# Reading the interface between a nanobody and SrrA

The starting design is a 116-residue nanobody that sits with all three binding loops against the transcriptional regulatory protein SrrA from Eubacteriales. Every structure and outcome here is a computed prediction, plausible but untested by experiment.

Target sequence: MIETDKSLVYGKLQISPESRTVYADEQEVVITRMEFDVLYFLASNSDIAFTREQIYDAVSKDDYSGGAYIIRDIIYRLWAKLKITNIRTLHGYGYKFCIDHEKNNAMS

Starting design: QLQLVESGGGLVQAGGSMRLSCAASGSIYYFSMGWHRQAPGKQRELVAAIIMKMTYYDDSVKGRFTISRDNTKNTVYLQMNSLKVEDTAVYYCARLERFLGDAAYWGQGTQVTVSS

Predicted complex (target, then binder):
């Protein structure tokens, strides 16, 4: 039996690997397969910094000749489509998905 | 319910090789999978992990162990080469909550014994 929905939830962002779907503010956002794989790789490894090369190696099947620079374009598209601040640039290094930006449960 | 079943363990002489398999009852591609080991009197430790194409190896096994998977068979492998007596342990397959994180599901374990 294939395991069902093991979604990652970060505030208004919901990422569902089984269906390869993403919801922002409860509305499905259409993204490409590679955009999903980059998003999921970062989000499932939240708060860990990765270089563009590491991200590219994790999600690519050597189908792209442009190397790691394509990851910058993927991240830009994710920002534009999802309107999220979770993916942070680490200047001179790469990217990180941050989960503890706002203390989601508002408790002390 | 995800089930993980290890196989491939046994007795091997130092310098030898062994391949462990972990059959999963469901898809594993998007999930972090790991191999841990527990030697007698020691705590269980992560030795290798994989998510998508990304891998991790503990320094004690780098260059000797290779983690891989076959997504059509939902199976994770651990190829162990140049085995040493200190590699003797029970090896467990696990699905991790995140890459290099705590295990959510464990297999039953398979004994690997390396004799000098």
């Amino acid at each position: 039996m294939i395991e069902t929905d093991k979604s990652l939830v970060y505030g208004k962002l919901q990422i569902s690997p089984e269906s390869r779907t993403v919801y922002a503010d409860e509305q499905e956002v259409v993204i490409t397969r590679m955009e999903f794989d980059v998003l999921y790789f970062l989000a499932s490894n939240s708060d860990i910094a990765f270089t563009r090369e590491q991200i590219y190696d994790a999600v690519s099947k050597d189908d792209y000749s442009g190397g790691a620079y394509i990851i910058r374009d993927i991240i830009y598209r994710l920002w534009a489509k999802l309107k999220i601040t979770n993916i942070r640039t680490l200047h001179g290094y790469g990217y990180k998905f941050c989960i503890d930006h706002e203390k989601n449960n508002a408790m002390s | 319910q995800l089930q993980l079943v290890e196989s491939g363990g046994g007795l091997v002489q130092a310098g030898g090789s062994m391949r462990l398999s972990c059959a999963a009852s469901g898809s594993i591609y998007y999930f972090s999978m790991g191999w841990h080991r527990q030697a007698p009197g020691k705590q269980r430790e992560l030795v290798a992990a994989i998510i998508m194409k990304m891998t991790y190896y503990d320094d004690s096994v780098k260059g000797r162990f290779t983690i891989s998977r076959d997504n059509t068979k939902n199976t994770v492998y651990l190829q162990m080469n140049s085995l040493k007596v200190e590699d003797t342990a029970v090896y467990y397959c696990a699905r991790l909550e995140r890459f290099l994180g705590d295990a959510a599901y464990w297999g039953q374990g398979t004994q690997v014994t390396v004799s000098s």

Numbering runs sequentially along each chain, without an antibody scheme. In CDR1, Tyr30 nestles against target Pro17, Phe36 and Tyr40 and hydrogen-bonds to target Arg20, Arg33 and Asp37. In CDR2, Ile51, Met52 and Met54 gather around target Phe41, while Lys53 bonds backbone to backbone with target Ala58. In CDR3, Arg98 and Phe99 reach the target loop carrying Asn45, Ser46 and Ile48.

Each mutant is made from, and compared with, the best design so far: the incumbent.

## Tyrosine in place of Arg95

Arg95, in CDR3, has no steady contact with the target. What is the effect of tyrosine here on predicted binding? Positive, and the edit is kept. Tyr95 lies against target Ile2 and Lys6 and hydrogen-bonds to the latter, as does the binder's Glu97 backbone. A neutral ring probably suits the lysine's surroundings better than another positive charge.

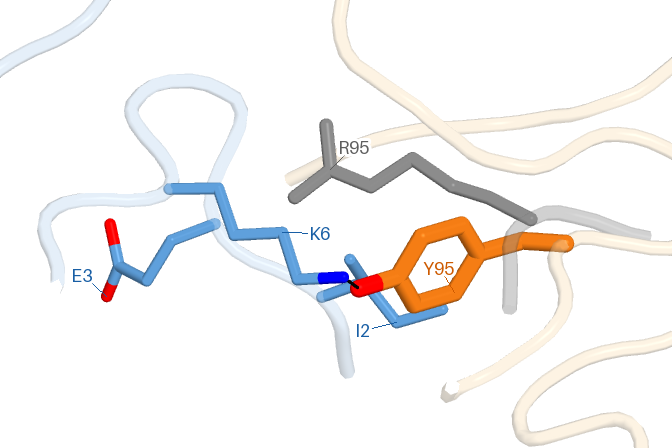
Tyrosine (orange) in place of Arg95 (gray), with target Ile2, Glu3 and Lys6 (blue). Only one of the repeated predictions is pictured each time, with dashes for its possible hydrogen bonds; the text goes by what most predictions agree on, which may be fewer bonds.

## Leucine in place of Met54, isoleucine in place of Phe99

Met54 touches target Phe41, Phe50, Gln54 and Ala58, and the Phe99 backbone bonds to target Asn45. How does binding fare with leucine and isoleucine? It is predicted to be unchanged, so the incumbent stays. Leu54 keeps only target Phe41 and Ala58, while Ile99 retains the bond and adds packing against target Asn45 and Phe50. Losses and gains may cancel.

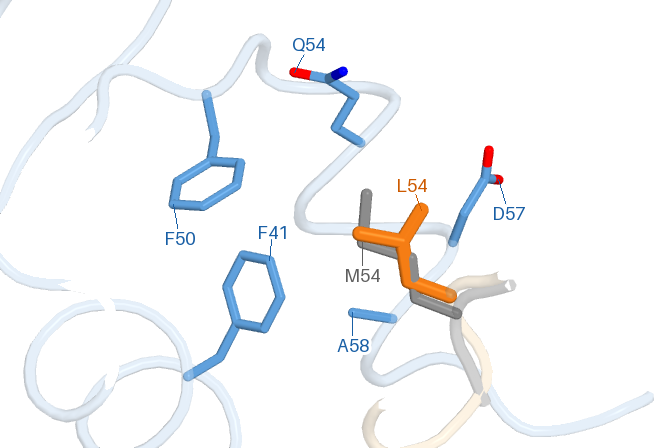
Leucine in place of Met54, with target Phe41, Phe50, Gln54 and Ala58.

## Arginine in place of Lys53

Besides its backbone bond, Lys53 rests against target Ala58 and Lys61. Does arginine help or hurt? Neither, by prediction, and the edit is set aside. Arg53 keeps these contacts and reaches target Ser60, but its charge lies near that of target Lys61, perhaps offsetting the gain.

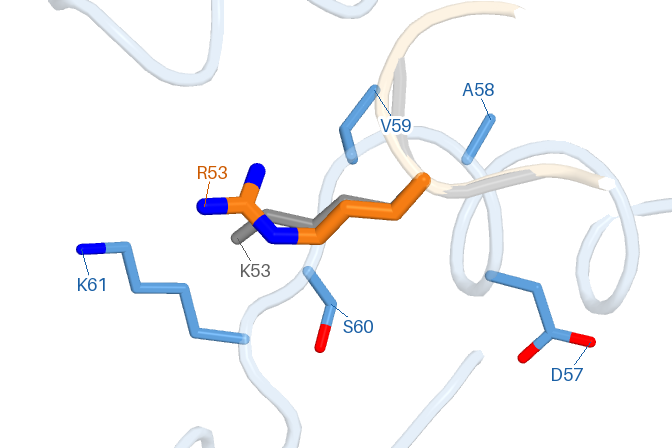
Arginine in place of Lys53, with target Ala58, Ser60 and Lys61.

## Glutamine in place of Phe31

Phe31, in CDR1, leans on target Thr4 and Lys6. Does glutamine make a better binder? No, it is predicted to be no different, and Phe31 stays. Gln31 only grazes target Lys6, Tyr95 loses its hold on that lysine, and Met52 leaves target Tyr40. These contacts appear to be dispensable.

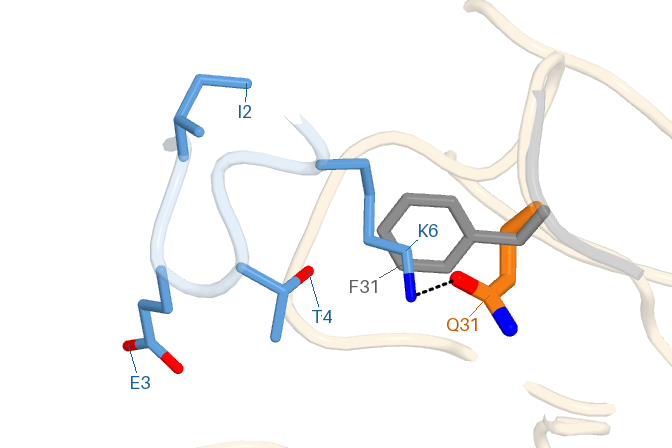
Glutamine in place of Phe31, with target Thr4 and Lys6.

## Isoleucine in place of Lys53

Lys53 offers a flexible, charged side chain beside target Ala58 and Lys61. Does isoleucine weaken predicted binding? Yes, it does, and the edit is dropped. Ile53 keeps the backbone bond and touches target Ala58, Val59, Ser60 and Lys61, so the contacts do not explain the decline.

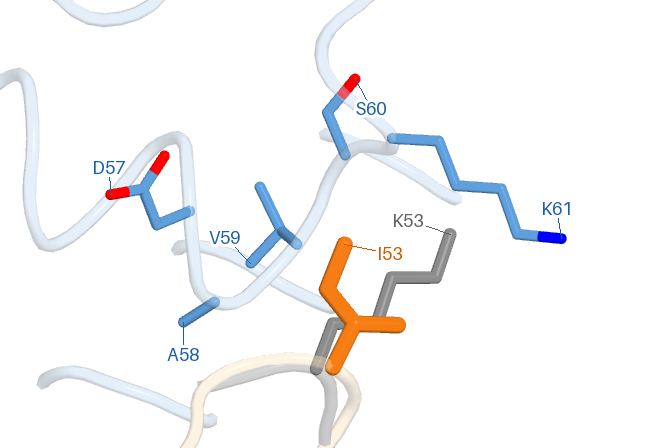
Isoleucine in place of Lys53, with target Ala58, Val59, Ser60 and Lys61.

## Isoleucine in place of Met54

Met54 lies among target Phe41, Phe50, Gln54 and Ala58. Is the isoleucine version a better binder than the incumbent? No, it is predicted to be far poorer, and no reliable pose emerges. Isoleucine is hydrophobic too, but it branches next to the backbone, a shape this site may not accommodate.

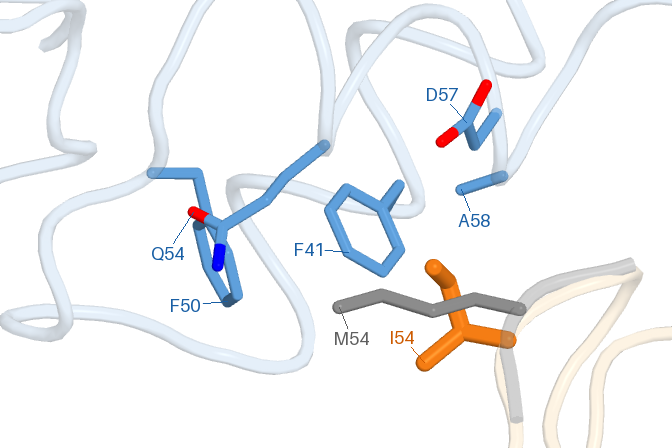
Isoleucine in place of Met54, with target Phe41, Phe50, Gln54 and Ala58.

## Aspartate in place of Met54, threonine in place of Tyr95

Met54 covers the patch around target Phe41, and Tyr95 meets target Ile2 and Lys6. What is the effect of aspartate and threonine on modelled binding? Strongly negative. The nanobody cannot be placed with confidence. A charge on a hydrophobic patch and the loss of a ring could both contribute.

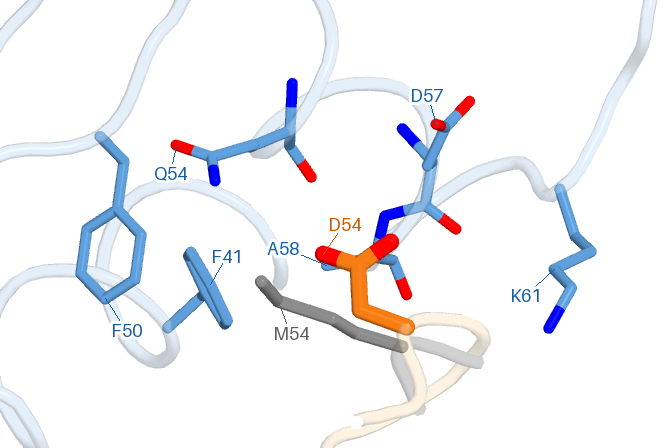
Aspartate in place of Met54, laid onto the incumbent's pose, with target Phe41, Phe50 and Ala58.

## Phenylalanine in place of Gly26, arginine in place of Met52

Gly26, in CDR1, brushes target Thr4, while Met52 sits against target Asp37, Tyr40 and Phe41. What becomes of binding with phenylalanine and arginine? It is predicted to be severely impaired, leaving the pose uncertain. Replacing glycine may strain CDR1, or arginine may fit the aromatic patch poorly; this pair cannot tell us which.

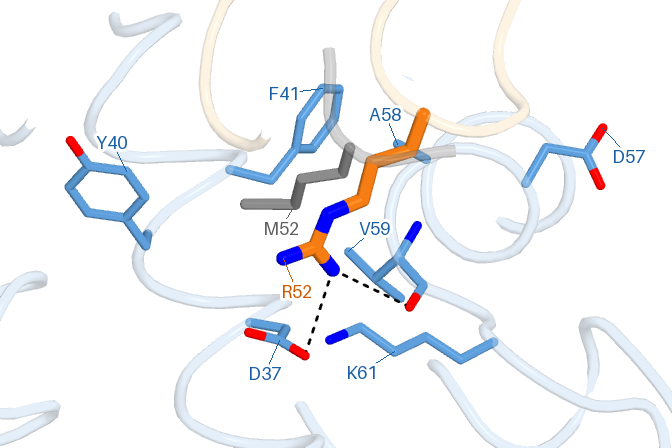
Arginine in place of Met52, with target Asp37, Tyr40 and Phe41.

## Isoleucine in place of Tyr30, phenylalanine in place of Tyr95

Both tyrosines combine packing with hydrogen bonds, Tyr30 to target Arg20 and Asp37, and Tyr95 to target Lys6. Do isoleucine and phenylalanine help or hurt? They hurt predicted binding greatly, and no dependable pose remains. Both hydroxyls and the ring at position 30 are gone, and any of these losses might matter.

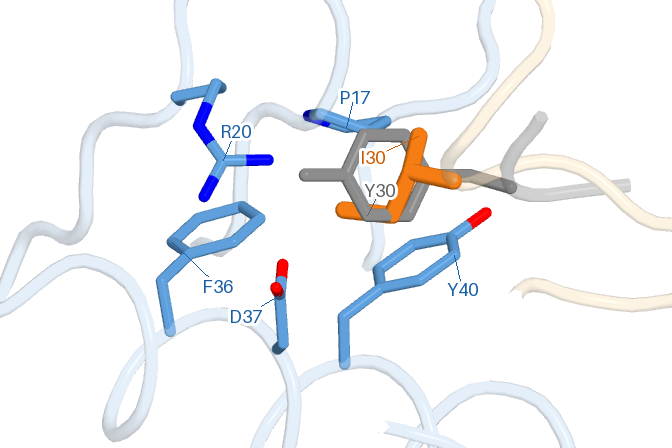
Isoleucine in place of Tyr30, with target Pro17, Arg20, Phe36, Asp37 and Tyr40.

## Serine in place of Thr55, phenylalanine in place of Leu96

Thr55, in CDR2, skims target Lys61, and Leu96, in CDR3, skims target Lys6. Do serine and phenylalanine make a better binder? No, expected binding is about the same, and neither edit is kept. Neither new residue holds a steady contact, suggesting peripheral positions. The Glu97 bond to target Lys6 disappears without evident cost.

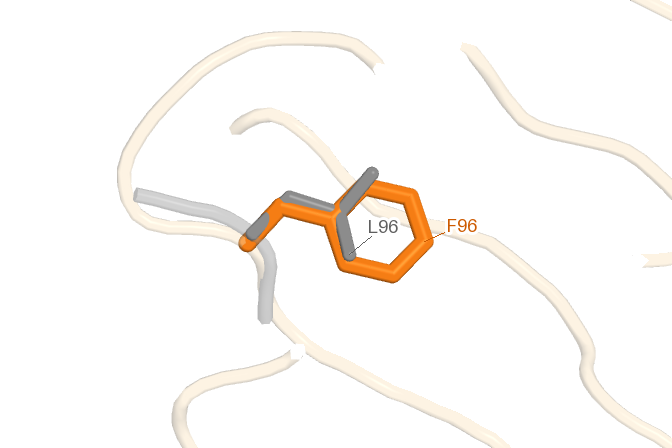
Phenylalanine in place of Leu96, with no target residue near enough to draw.

## Serine in place of Phe31, leucine in place of Met54

Phe31 rests on target Thr4 and Lys6, and Met54 on the patch around target Phe41. Do serine and leucine weaken predicted binding? No, they strengthen it greatly, and both are carried forward.

Ser31 hydrogen-bonds to target Asp5 through both backbone and side chain. Nearby, Ser27 gains bonds to target Thr4 and Asp5, and Ile28 settles against that threonine, although Tyr95 and Glu97 lose their bonds to target Lys6. Leu54 holds target Phe41 and Ala58. A small polar residue plausibly lets CDR1 draw closer, but neither edit is tested alone.

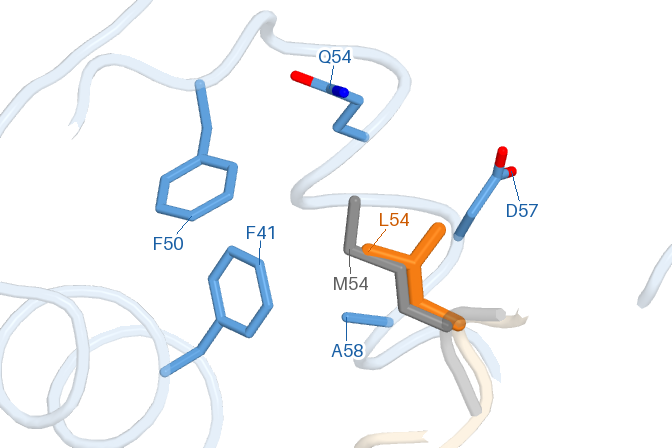
Leucine in place of Met54, with target Phe41, Phe50, Gln54 and Ala58.

## Arginine in place of Tyr95

Tyr95 now lies against target Thr4 and bonds to its backbone. Is the arginine version a better binder than the incumbent? No, it is predicted to be poorer. Arg95 only grazes target residues Glu3 to Lys6, and Ile28 loses target Thr4. The ring again seems the better partner for this stretch.

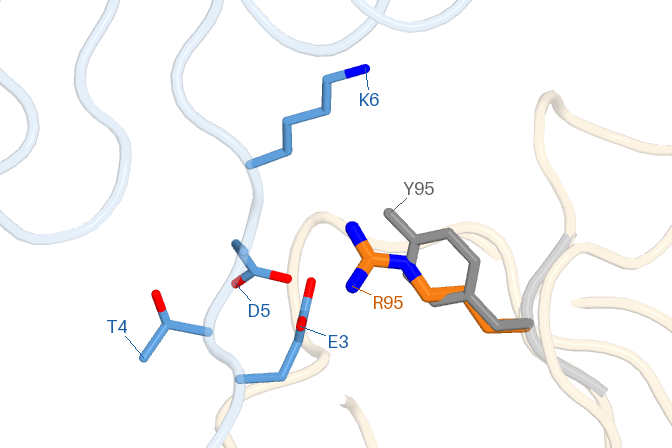
Arginine in place of Tyr95, with target Glu3, Thr4, Asp5 and Lys6.

## Lysine in place of Ser31, isoleucine in place of Leu54

Ser31 bonds to target Asp5, and Leu54 touches target Phe41 and Ala58. What is the effect of lysine and isoleucine on computed binding? Sharply negative, with no trustworthy pose. Isoleucine at 54 is damaging by itself in an earlier mutant and may suffice here, leaving lysine's share unknown.

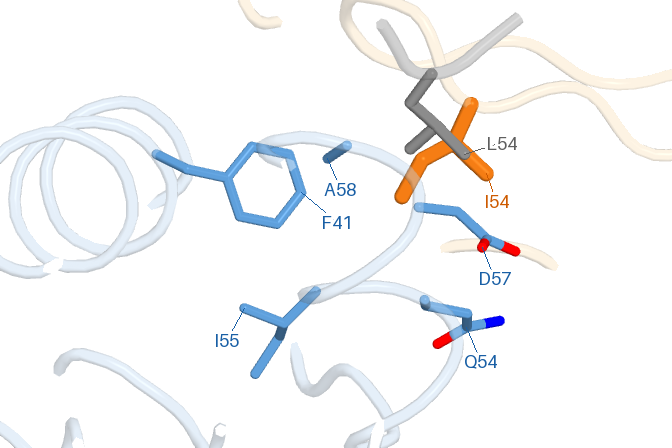
Isoleucine in place of Leu54, with target Phe41, Gln54 and Ala58.

## Leucine in place of Met52, arginine in place of Lys53

Met52 spans target Asp37, Tyr40 and Phe41, while Lys53 meets target Ala58, Ser60 and Lys61. How does binding fare with leucine and arginine? It is predicted to be badly impaired. Leu52 keeps target Phe41 but trades the other two for target Ala58, and Arg53 adds a bond to the target's Ser60 backbone. Since Arg53 alone is neutral earlier, leucine's shorter reach is the likelier cause.

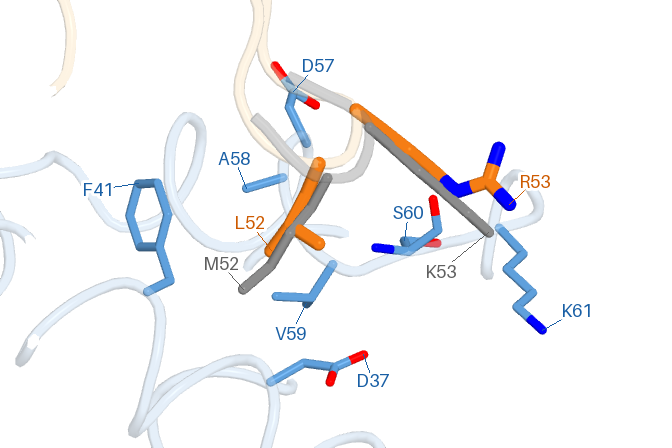
Leucine in place of Met52 and arginine in place of Lys53, with target Asp37, Phe41, Ala58 and Ser60.

## Arginine in place of Tyr105

Tyr105, in CDR3, scarcely reaches target Ile2. Does arginine help or hurt? Neither, in the prediction, so tyrosine stays. Arg105 makes the same glancing contact, probably too faint for its chemistry to matter.

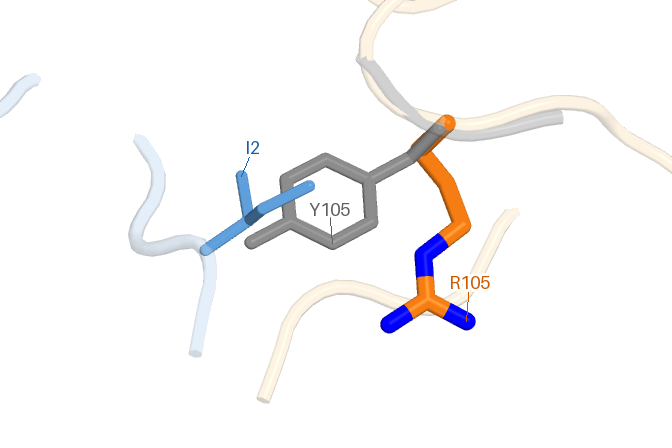
Arginine in place of Tyr105, with target Ile2.

## Arginine in place of Lys53, lysine in place of Arg98

Lys53 lies along target Ala58, Ser60 and Lys61. Arg98 touches target Asn45 and Ile48 and bonds to target Ser46. Does exchanging lysine and arginine make a better binder? Yes, by prediction it does, and both edits are kept. Arg53 and Lys98 retain the same partners, with Lys98 bonding to the target's Ser46 backbone, so the contacts offer little explanation. The earlier neutral result for Arg53 points tentatively to Lys98 or the combination.

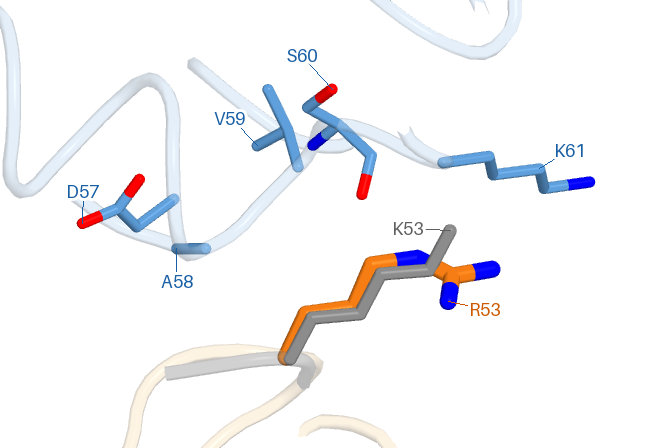
Arginine in place of Lys53, with target Ala58, Ser60 and Lys61.

## Serine in place of Leu54

Leu54 bridges target Phe41 and Ala58. Does serine weaken predicted binding? Yes, greatly. Ser54 touches only target Phe41, and over in CDR1, Ser27 and Ile28 lose their grip on target Thr4 and Asp5. Serine is probably too small and polar for this patch.

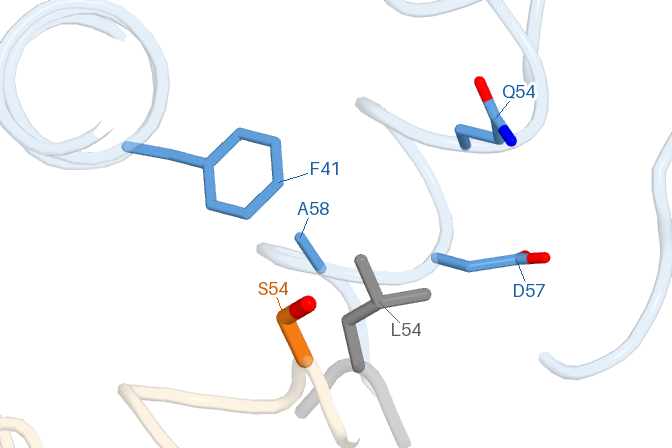
Serine in place of Leu54, with target Phe41 and Ala58.

## Asparagine in place of Ser27, histidine in place of Tyr95

Ser27 bonds to target Thr4 and Asp5, while Tyr95 now touches target Ile2 and bonds to the target's Glu3 backbone. Is the version with asparagine and histidine a better binder than the incumbent? No, it is expected to be poorer. Asn27 merely brushes the target, His95 has no lasting contact, and the binder's Leu2 and Ile28 release target Ile2 and Thr4. Either edit could loosen the hold on the target's N-terminal stretch.

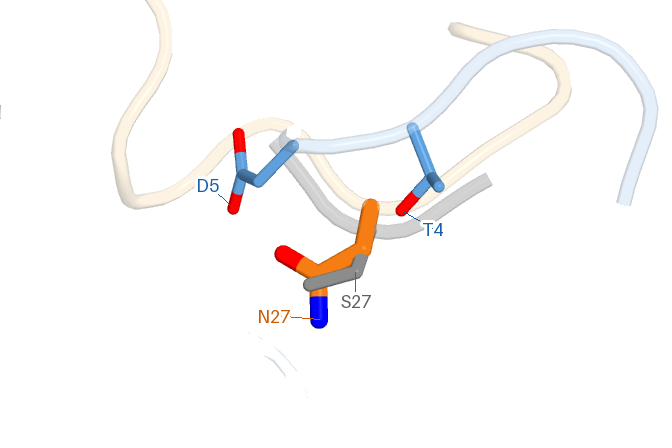
Asparagine in place of Ser27, with target Thr4 and Asp5.

## What SrrA wants from a binder

The best design overall carries serine in place of Phe31, arginine in place of Lys53, leucine in place of Met54, tyrosine in place of Arg95 and lysine in place of Arg98. It is predicted to bind far better than the start, with a confidently modelled interface.

Final design: QLQLVESGGGLVQAGGSMRLSCAASGSIYYSSMGWHRQAPGKQRELVAAIIMRLTYYDDSVKGRFTISRDNTKNTVYLQMNSLKVEDTAVYYCAYLEKFLGDAAYWGQGTQVTVSS

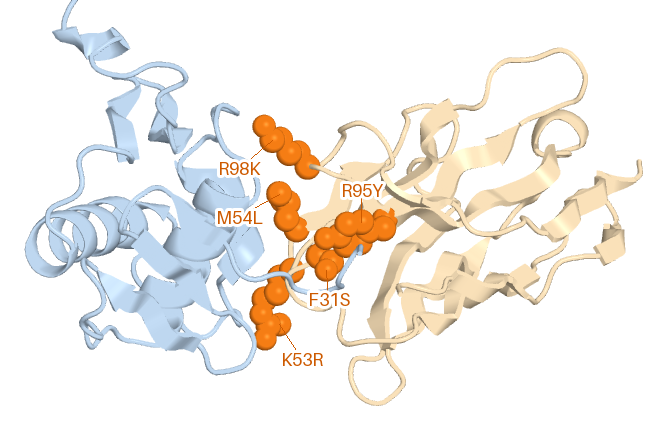
The final complex, with the target pale blue, the binder pale orange and side chains that differ from the start as orange spheres.

Against the target's helices, the predictions favor hydrophobic side chains of particular shapes around target Phe41: methionine at binder position 52, and leucine or methionine at 54. They favor lysine or arginine at 53, whose backbone pairs with target Ala58. Tyr30, which both packs and hydrogen-bonds, looks worth preserving, though it is never edited alone.

Along the target's N-terminal stretch, they favor tyrosine at binder position 95 and, on evidence from paired edits, serines at 27 and 31 that bond to target Asp5. Lysine at 98, together with Arg53, is also favored, while binder positions 55, 96 and 105 appear tolerant.

The predictions argue against isoleucine or serine at binder position 54, isoleucine at 53 and arginine at 95. Less directly, they also caution against aspartate at 54 and against replacing Met52.